User: A tryptophan in a short helix of very short patch repair endonuclease, a bacterial DNA repair enzyme, sits against a helical minibinder of 83 residues.

The target's sequence is MAAKPKRPNPAKAVSGDAPVSPERSAQMALVKAKDTKPEIRVRKAAHAMGLRYRLNVRKLPGSPDLVFPGRKVVLFVHGCFWHRHKRCKATRTPKSRIEFWEQKFAENMARDQRAYKALRKAGWKIFIVWECETSQINKVTAILQQILSEGMKPANPK

The binder starts as PPLYSSDEQMDLFQGAYDGARLGNEAAAEVAIRLAAADPAAFEFVRDGLVELYEVTPAEDREDRRIIEEQLEELERLRREALQ

The two are predicted to dock like this:
């Protein structure tokens, strides 16, 4: 049996106003679901279509999942529940603590809108593929085809 | 006072559910372990998973199974932390 990994003692009480330590920040980063199946499906499809993309480019507003610098495009792979995909069966609202959940969803949506505004102001075009769409290759391909048609500048027009 | 902020507690809940559901079991395991070790985070994540289960349709059997397994593991680790 492998030895238990070293972890901070989570039983220690910390004031809610204390500065976030590098150790705490690193610990919380571990719980972020990266390289999810939906994200990998989109990356594989983009690669198969010859689209060049980058991941984790320079902390752009909203931390887009894929960045296409040559086309000035960002692509978000949004969870339907968390980002409130309209008219989607996965976009359920818990029935207990309704006001709490509605506030959390409103905060998430406001954060999304601020990120989109900042990205557009910086000249980025924004595309969204929803988690529920990623299991359907035709929907992923359709969005990627739209990105493929976006503004590659000729290196030097004749 | 809670060890984790409200935003951090939401991150733990999201990691526990999405990590298991979307193929990042390492993130789910860390999220559950951290939540189990702090009373406020435990309550937040447990309540969130229960509330999510209550609105998950019965025909969505895989999603229901995942929530049940995360709840069982969360409660197991909480008992361990109290020893």
């Amino acid at each position: 049996m492998a030895a238990k990994p070293k972890r901070p003692n989570p039983a220690k009480a910390v004031s809610g106003d204390a500065p976030v330590s590098p150790e705490r920040s690193a610990q919380m980063a571990l719980v972020k679901a990266k390289d999810t199946k939906p994200e990998i499906r989109v990356r594989k499809a983009a690669h198969a279509m010859g689209l060049r993309y980058r991941l984790n480019v320079r902390k752009l507003p909203g931390s887009p999942d894929l960045v296409f610098p040559g086309r000035k495009v960002v692509l978000f792979v949004h969870g339907c529940f968390w980002h409130r995909h309209k008219r989607c069966k996965a976009t359920r609202t818990p029935k207990s603590r309704i006001e709490f959940w509605e506030q959390k969803f409103a905060e998430n949506m406001a954060r999304d809108q601020r990120a989109y505004k900042a990205l557009r102001k910086a000249g980025w075009k924004i595309f969204i593929v929803w988690e529920c769409e990623t299991s359907q290759i035709n929907k992923v391909t359709a969005i990627l085809q739209q990105i493929l048609s976006e503004g590659m500048k000729p290196a030097n027009p004749k | 006072p809670p060890l984790y902020s409200s935003d951090e507690q939401m991150d733990l809940f999201q990691g526990a559910y999405d990590g298991a559901r979307l193929g990042n079991e390492a993130a789910a395991e860390v999220a559950i372990r951290l939540a189990a070790a702090d009373p406020a985070a435990f309550e937040f994540v447990r309540d969130g998973l229960v509330e999510l289960y209550e609105v998950t349709p019965a025909e969505d059997r895989e999603d229901r199974r995942i929530i049940e397994e995360q709840l069982e593991e969360l409660e197991r680790l909480r008992r361990e932390a109290l020893q």

How do they meet?

Advisor: That tryptophan is the target's Trp82. The binder's first helix lies against it, the second covers the target's Val31, and the third reaches the target's loop from Arg92 to Arg97. The structures and outcomes discussed here all come from computation, with no affinity measured.

User: Every substitution is in the binder, and the partners I name are the target's. The first mutant is Ala27Arg+Ala37Lys. Ala27, in the second helix, rests on Val31, while Ala37 has no lasting partner. What happens?

Advisor: The calculation disfavors it relative to the start. Arg27 hydrogen-bonds to the backbone of Val31, and Lys37 finds no partner. The binder shifts, and its Leu22 loses a backbone hydrogen bond to the target's Lys37. Arginine may be too bulky here, though neither substitution is isolated.

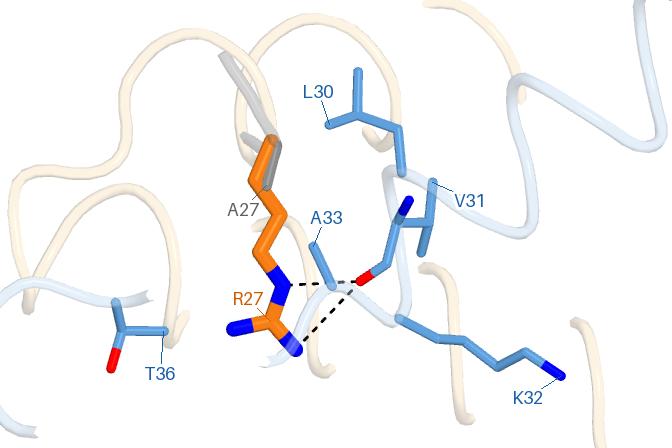
Ala27Arg near the target's Val31 and Ala33, with the old binder overlaid on the new pose, the old side chain gray, the new one orange and target residues blue. Dashes in these pictures mark polar contacts in a single prediction; the text counts only contacts that most of the models share.

User: And Glu51Asp? In the third helix, Glu51 touches Ser96, forms a salt bridge with Arg97 and hydrogen-bonds to Trp101.

Advisor: This mutant is superior by the score and becomes the best design so far. Asp51 keeps both polar bonds and nestles against Pro94 and Trp101, while the binder's Glu54 gains a hydrogen bond to Ser96. The shorter acid probably lets the helix sit closer, although the binder's Asp63 loses its salt bridge to Arg92.

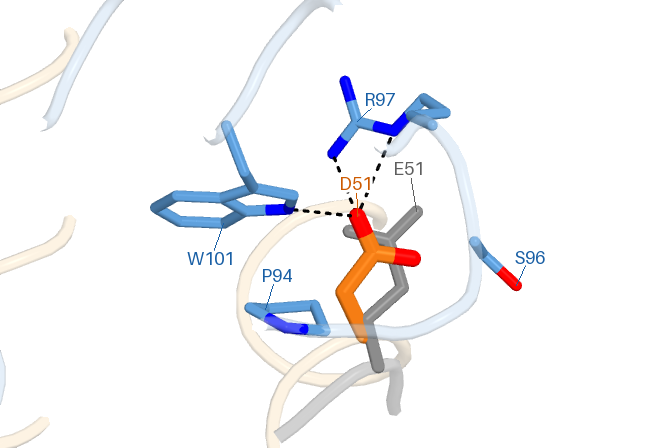
Glu51Asp with the target's Pro94, Ser96, Arg97 and Trp101.

User: With Asp51 carried forward, what about Asn24Glu? Asn24, in the loop after the first helix, hydrogen-bonds to the backbone of Lys34.

Advisor: It is inferior by the score. Glu24 leans on Ala33, and the hydrogen bond is gone. An amide can donate a hydrogen bond and a carboxylate cannot, which may explain the loss.

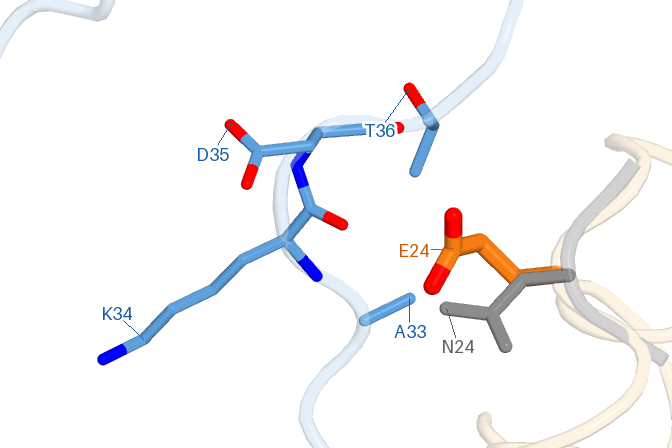
Asn24Glu beside the target's Ala33 and Lys34.

User: Next is Gln14Ser+Asp51Gly. Gln14, in the first helix, lies against Trp82, and Asp51 holds Arg97 and Trp101.

Advisor: The calculation strongly disfavors the pair. Ser14 still meets Trp82, but the binder's Asp18 lets go of it. Gly51 only grazes Pro94, and the binder's Asp47 takes over Arg97. Losing Asp51's bonds and placing flexible glycine in a helix are plausible costs, though serine may contribute.

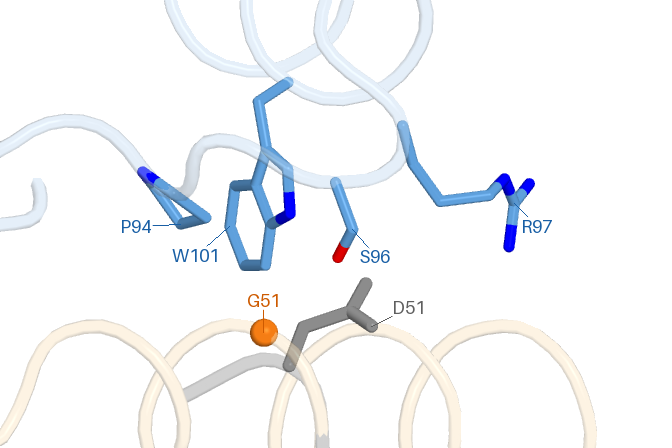
Asp51Gly with the target's Pro94, Arg97 and Trp101.

User: How does Ser6Glu+Leu22Tyr fare? At opposite ends of the first helix, Ser6 hydrogen-bonds to Lys104, and Leu22 fits against Thr36, Pro38 and Glu131, its backbone bonded to Lys37.

Advisor: It is far inferior by the score. Tyr22 retains leucine's contacts and adds a hydrogen bond to Glu131, but Glu6 finds no steady partner, despite a charge that might suit lysine. The lost serine bond or the larger ring could be responsible.

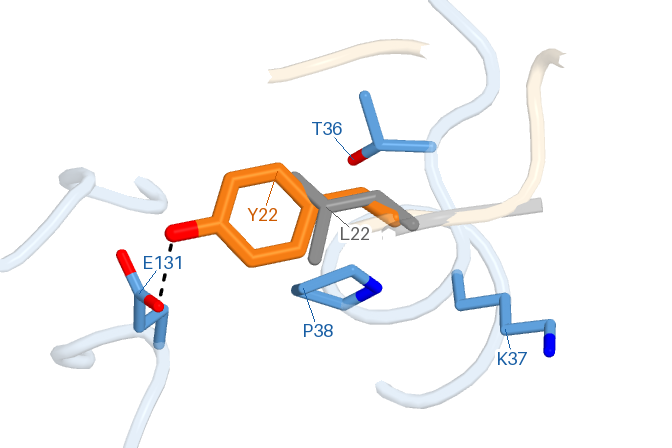
Leu22Tyr among the target's Thr36, Lys37, Pro38 and Glu131.

User: What of Tyr4Gln+Asp18Tyr? Tyr4, near the binder's N terminus, covers Arg24 and Met28. Asp18, in the first helix, touches Trp82 and hydrogen-bonds to it.

Advisor: This mutant is disfavored by the calculation. Gln4 makes no lasting contact, Tyr18 lies against Phe81 instead, and the binder's Phe13 also leaves Trp82. Both sites give up their partners, so either could account for the result.

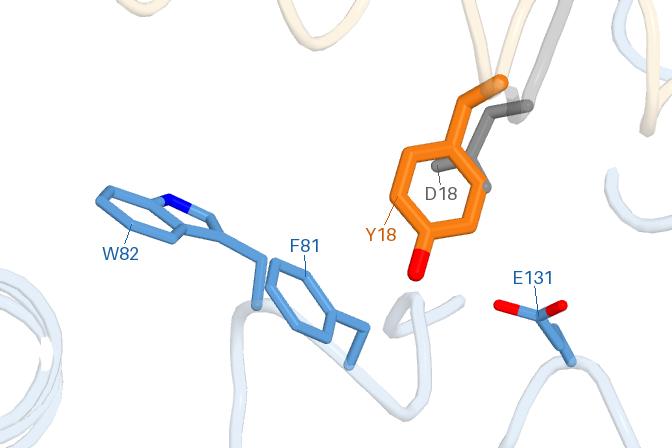
Asp18Tyr near the target's Phe81 and Trp82.

User: Consider Arg21Asn+Leu22Trp. Arg21 forms a salt bridge with Glu131, right beside Leu22's patch of Thr36 and Pro38.

Advisor: By the score it is inferior by a wide margin. Asn21 has no steady partner. Trp22 hydrogen-bonds to Glu131 but loses Thr36, and the binder moves. A hydrogen bond may be a poor replacement for the charge pair, and the indole may crowd the site.

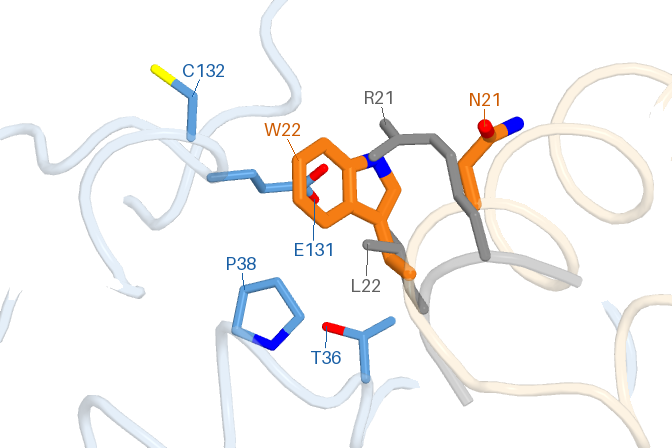
Arg21Asn+Leu22Trp with the target's Thr36, Pro38 and Glu131.

User: And Arg21Lys+Leu22Ile, which keeps the charge facing Glu131 and an aliphatic side chain facing Thr36 and Pro38?

Advisor: The calculation heavily disfavors it. Lys21 does not hold Glu131, and Ile22 keeps only Thr36, losing even the backbone bond to Lys37. Arginine's reach and leucine's shape seem to matter beyond chemical class, but their shares cannot be separated.

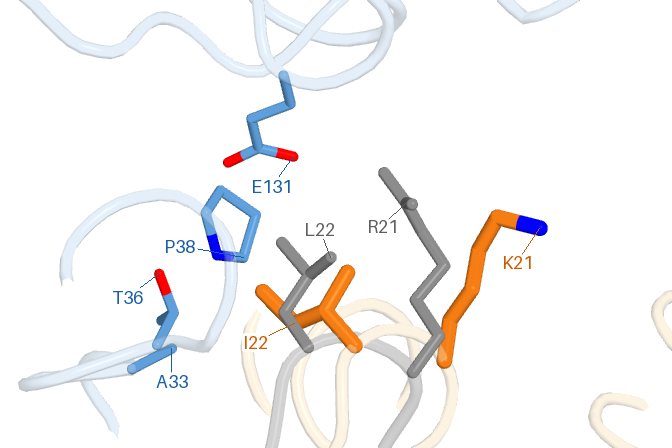
Arg21Lys+Leu22Ile with the target's Thr36, Pro38 and Glu131.

User: What does Asp18Ala do alone, given Asp18's hydrogen bond to Trp82?

Advisor: It comes out inferior by the score. Ala18 merely brushes Ala33, and the binder's Arg21 loses Glu131, its Ser6 loses Lys104 and its Leu52 loses Phe81. Aspartate can accept a hydrogen bond from the indole nitrogen, and that link probably helps position the whole helix. Neither alanine nor tyrosine preserves it.

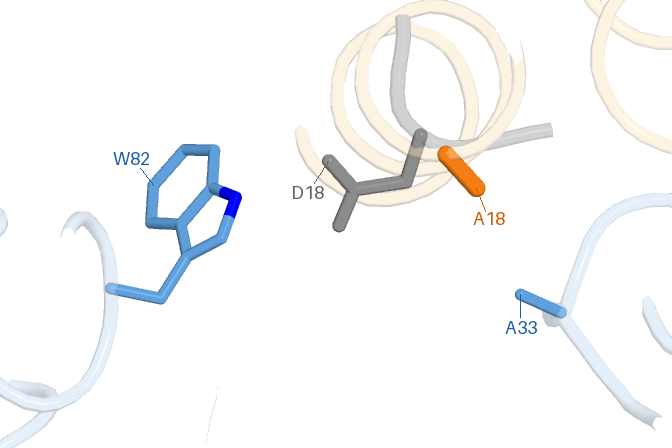
Asp18Ala with the target's Ala33 and Trp82.

User: Now Asp51Phe, replacing the acid that touches Pro94 and bonds to Arg97 and Trp101.

Advisor: The calculation disfavors it sharply. Phe51 contacts Phe81, Pro94, Trp101 and Phe105 but makes neither polar bond. The binder's Asp18 and Arg21 also lose Trp82 and Glu131. Despite its aromatic lining, this spot appears to need a small acid more than a hydrophobic filler.

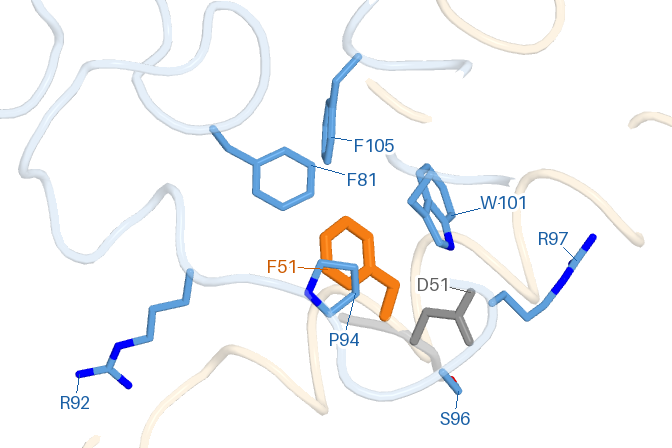
Asp51Phe amid the target's Phe81, Pro94, Arg97, Trp101 and Phe105.

User: How about Glu8Pro+Met10Arg, early in the first helix? Glu8 pairs with Arg24 and touches Met28, and Met10 now lies along Lys104.

Advisor: This pair is much inferior by the score. Pro8 hardly reaches Met28, and Arg10 hydrogen-bonds to Asn108. The binder settles differently, with its Tyr4 and Ser6 losing their partners. Proline removes the salt bridge and may distort the helix, while arginine brings a like charge near Lys104. Either could hurt.

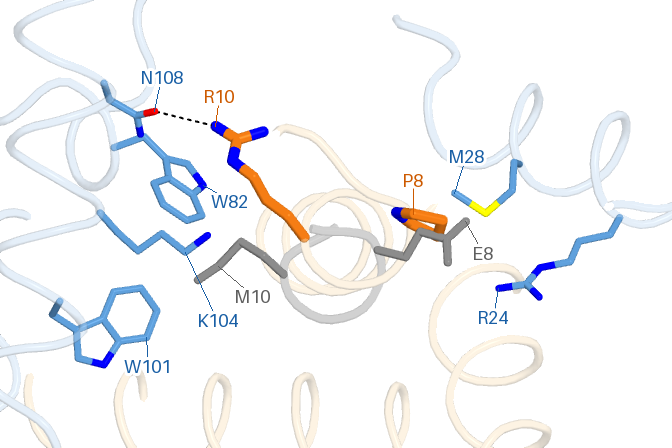
Glu8Pro+Met10Arg with the target's Arg24, Met28, Lys104 and Asn108.

User: And Phe44Tyr+Leu52Asn in the third helix? Phe44 rests against Phe100, and Leu52 against Phe81.

Advisor: It is strongly disfavored by the calculation, and the complex is too uncertain for new contacts to be described. Both substitutions add polarity where hydrophobic side chains meet the target's rings, a possible but unconfirmed cause.

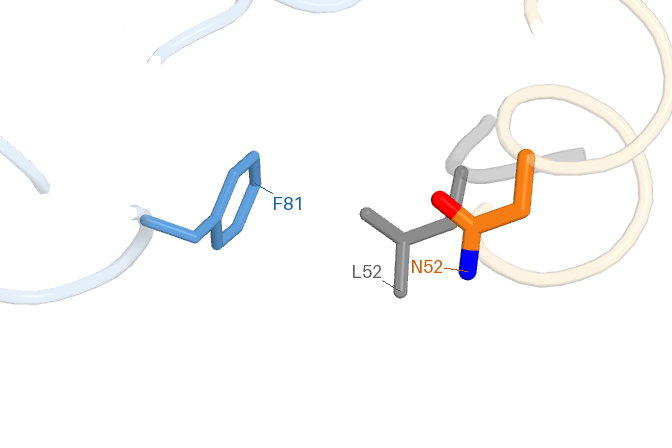
Leu52Asn beside the target's Phe81, with the mutant overlaid on the earlier design's pose.

User: What about Ala27Val? In the best design so far, Ala27 touches both Val31 and Ala33.

Advisor: The mutant is inferior by the score. Val27 keeps Val31 but loses Ala33. The space may be tight, and a beta-branched residue also suits a helix less well than alanine.

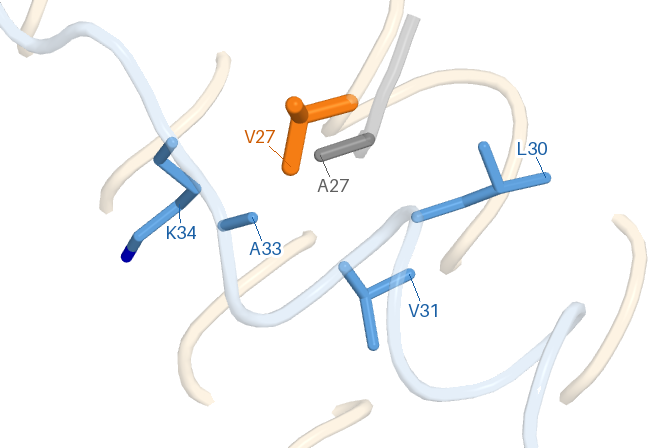
Ala27Val with the target's Val31 and Ala33.

User: Take Asp51Leu+Val55Tyr. Asp51 bonds to Arg97 and Trp101, and Val55, a turn further on, touches Arg92 and Pro94.

Advisor: The calculation disfavors this combination. Leu51 meets Phe81, Pro94 and Trp101 without the polar bonds, and Tyr55 reaches Ala90 and Arg92 but leaves Pro94. The binder is displaced, and its Asp18 loses Trp82. This fits a need for the acid at 51, though tyrosine's role is unresolved.

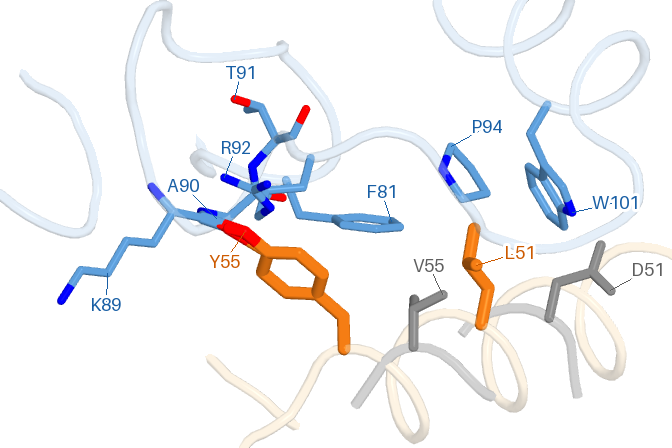
Asp51Leu+Val55Tyr with the target's Phe81, Ala90, Arg92, Pro94 and Trp101.

User: And Ala27Ile+Glu54Ala? Ala27 sits by Val31 and Ala33, and Glu54, in the third helix, hydrogen-bonds to Ser96.

Advisor: The score marks it as inferior. Ile27 touches Leu30 and Val31 instead of Ala33, and Ala54 has no steady partner. The binder's Asp18 also comes near the like-charged Glu131. Extra bulk at 27 is again suspect, but so is the lost hydrogen bond.

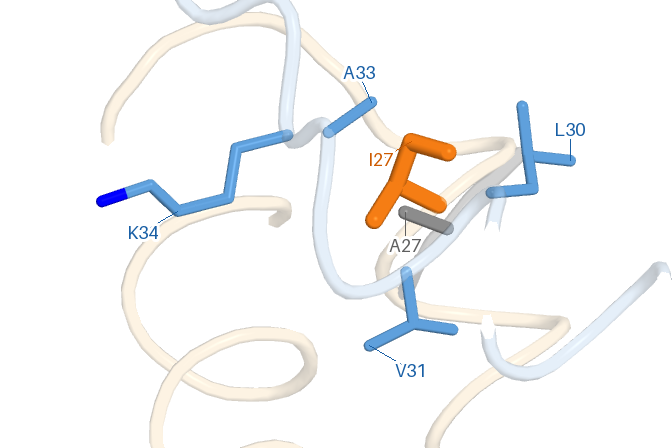
Ala27Ile near the target's Leu30, Val31 and Ala33.

User: What happens with Glu8Phe, where Glu8 pairs with Arg24 and touches Met28?

Advisor: It is disfavored by the calculation. Phe8 lies on Met28 and Val31, while the binder's Tyr4 and Leu12 lose Met28. The ring seems to displace existing packing while giving up a salt bridge.

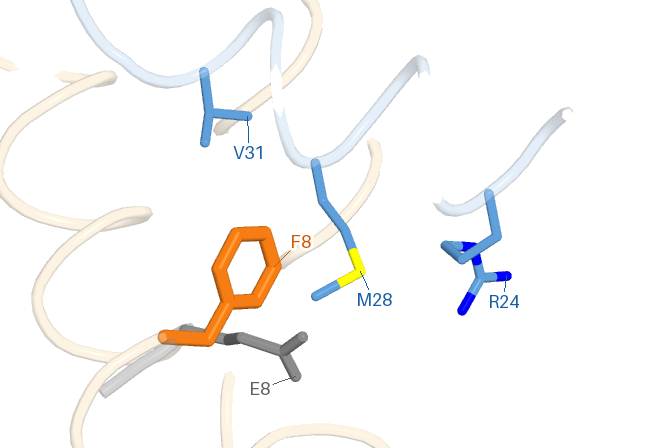
Glu8Phe with the target's Arg24, Met28 and Val31.

User: How does Gln14Arg+Val55Met do? Gln14 lies against Trp82, and Val55 against Arg92 and Pro94.

Advisor: The calculation favors it, and both substitutions are carried into the best design so far. Arg14 stays on Trp82, while Met55 adds Phe81 and Thr93 to valine's partners. The target's Arg92 gains a hydrogen bond from the binder's Thr56 and regains its salt bridge with Asp63. Flexible methionine may fill the space along the loop, and arginine can lie well against an indole, but neither earns the credit alone.

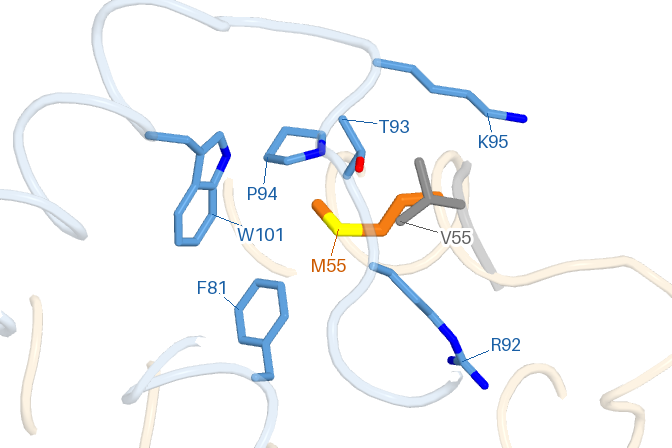
Val55Met with the target's Phe81, Arg92, Thr93 and Pro94.

User: And Pro57Asp on that design? Pro57, in the loop after the third helix, touches Arg92.

Advisor: The score is essentially unchanged, so the proline stays. Asp57 just skims Lys89. At the target's Arg92, the binder's Tyr17 gains a hydrogen bond while its Asp60 loses a salt bridge, changes that may roughly cancel.

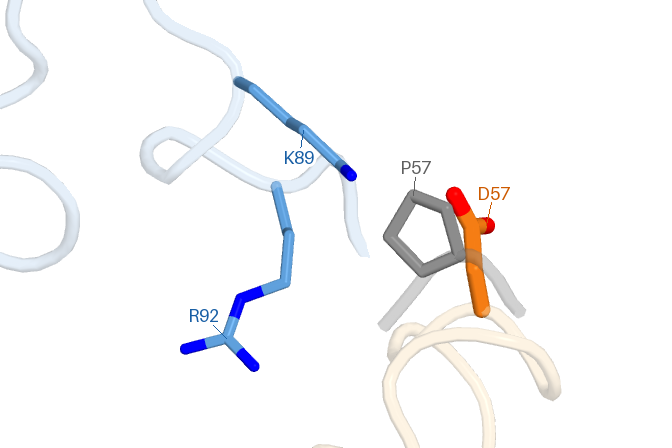
Pro57Asp near the target's Lys89 and Arg92.

User: Which design is best overall?

Advisor: Gln14Arg+Glu51Asp+Val55Met is far superior to the start by the score, and its interface is predicted with confidence.

Its sequence is PPLYSSDEQMDLFRGAYDGARLGNEAAAEVAIRLAAADPAAFEFVRDGLVDLYEMTPAEDREDRRIIEEQLEELERLRREALQ

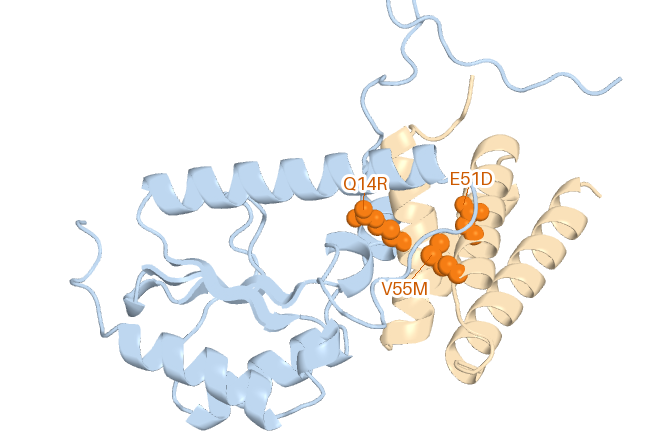
The final complex, with the target pale blue, the binder pale orange and the side chains that differ from the start as orange spheres.

User: So what does this target want from a binder?

Advisor: The predictions favor a short acid at binder position 51 for the target's Arg97 and Trp101, and aspartate at 18 for its Trp82. Single substitutions also support keeping the binder's Glu8 opposite Arg24, Asn24 by the backbone of Lys34, and a small Ala27 against Val31.

Paired substitutions give less certain support to the binder's Arg14 on Trp82, Met55 along the Arg92 loop, Arg21 facing Glu131, Leu22 against Thr36 and Pro38, and hydrophobic Phe44 and Leu52 against Phe100 and Phe81. Binder position 57 accepts either proline or aspartate.

The predictions argue against enlarging position 27, assuming that chemically similar residues are interchangeable at 21 and 22, and trading the acids at 8, 18 and 51 for hydrophobic side chains, even where those make new contacts.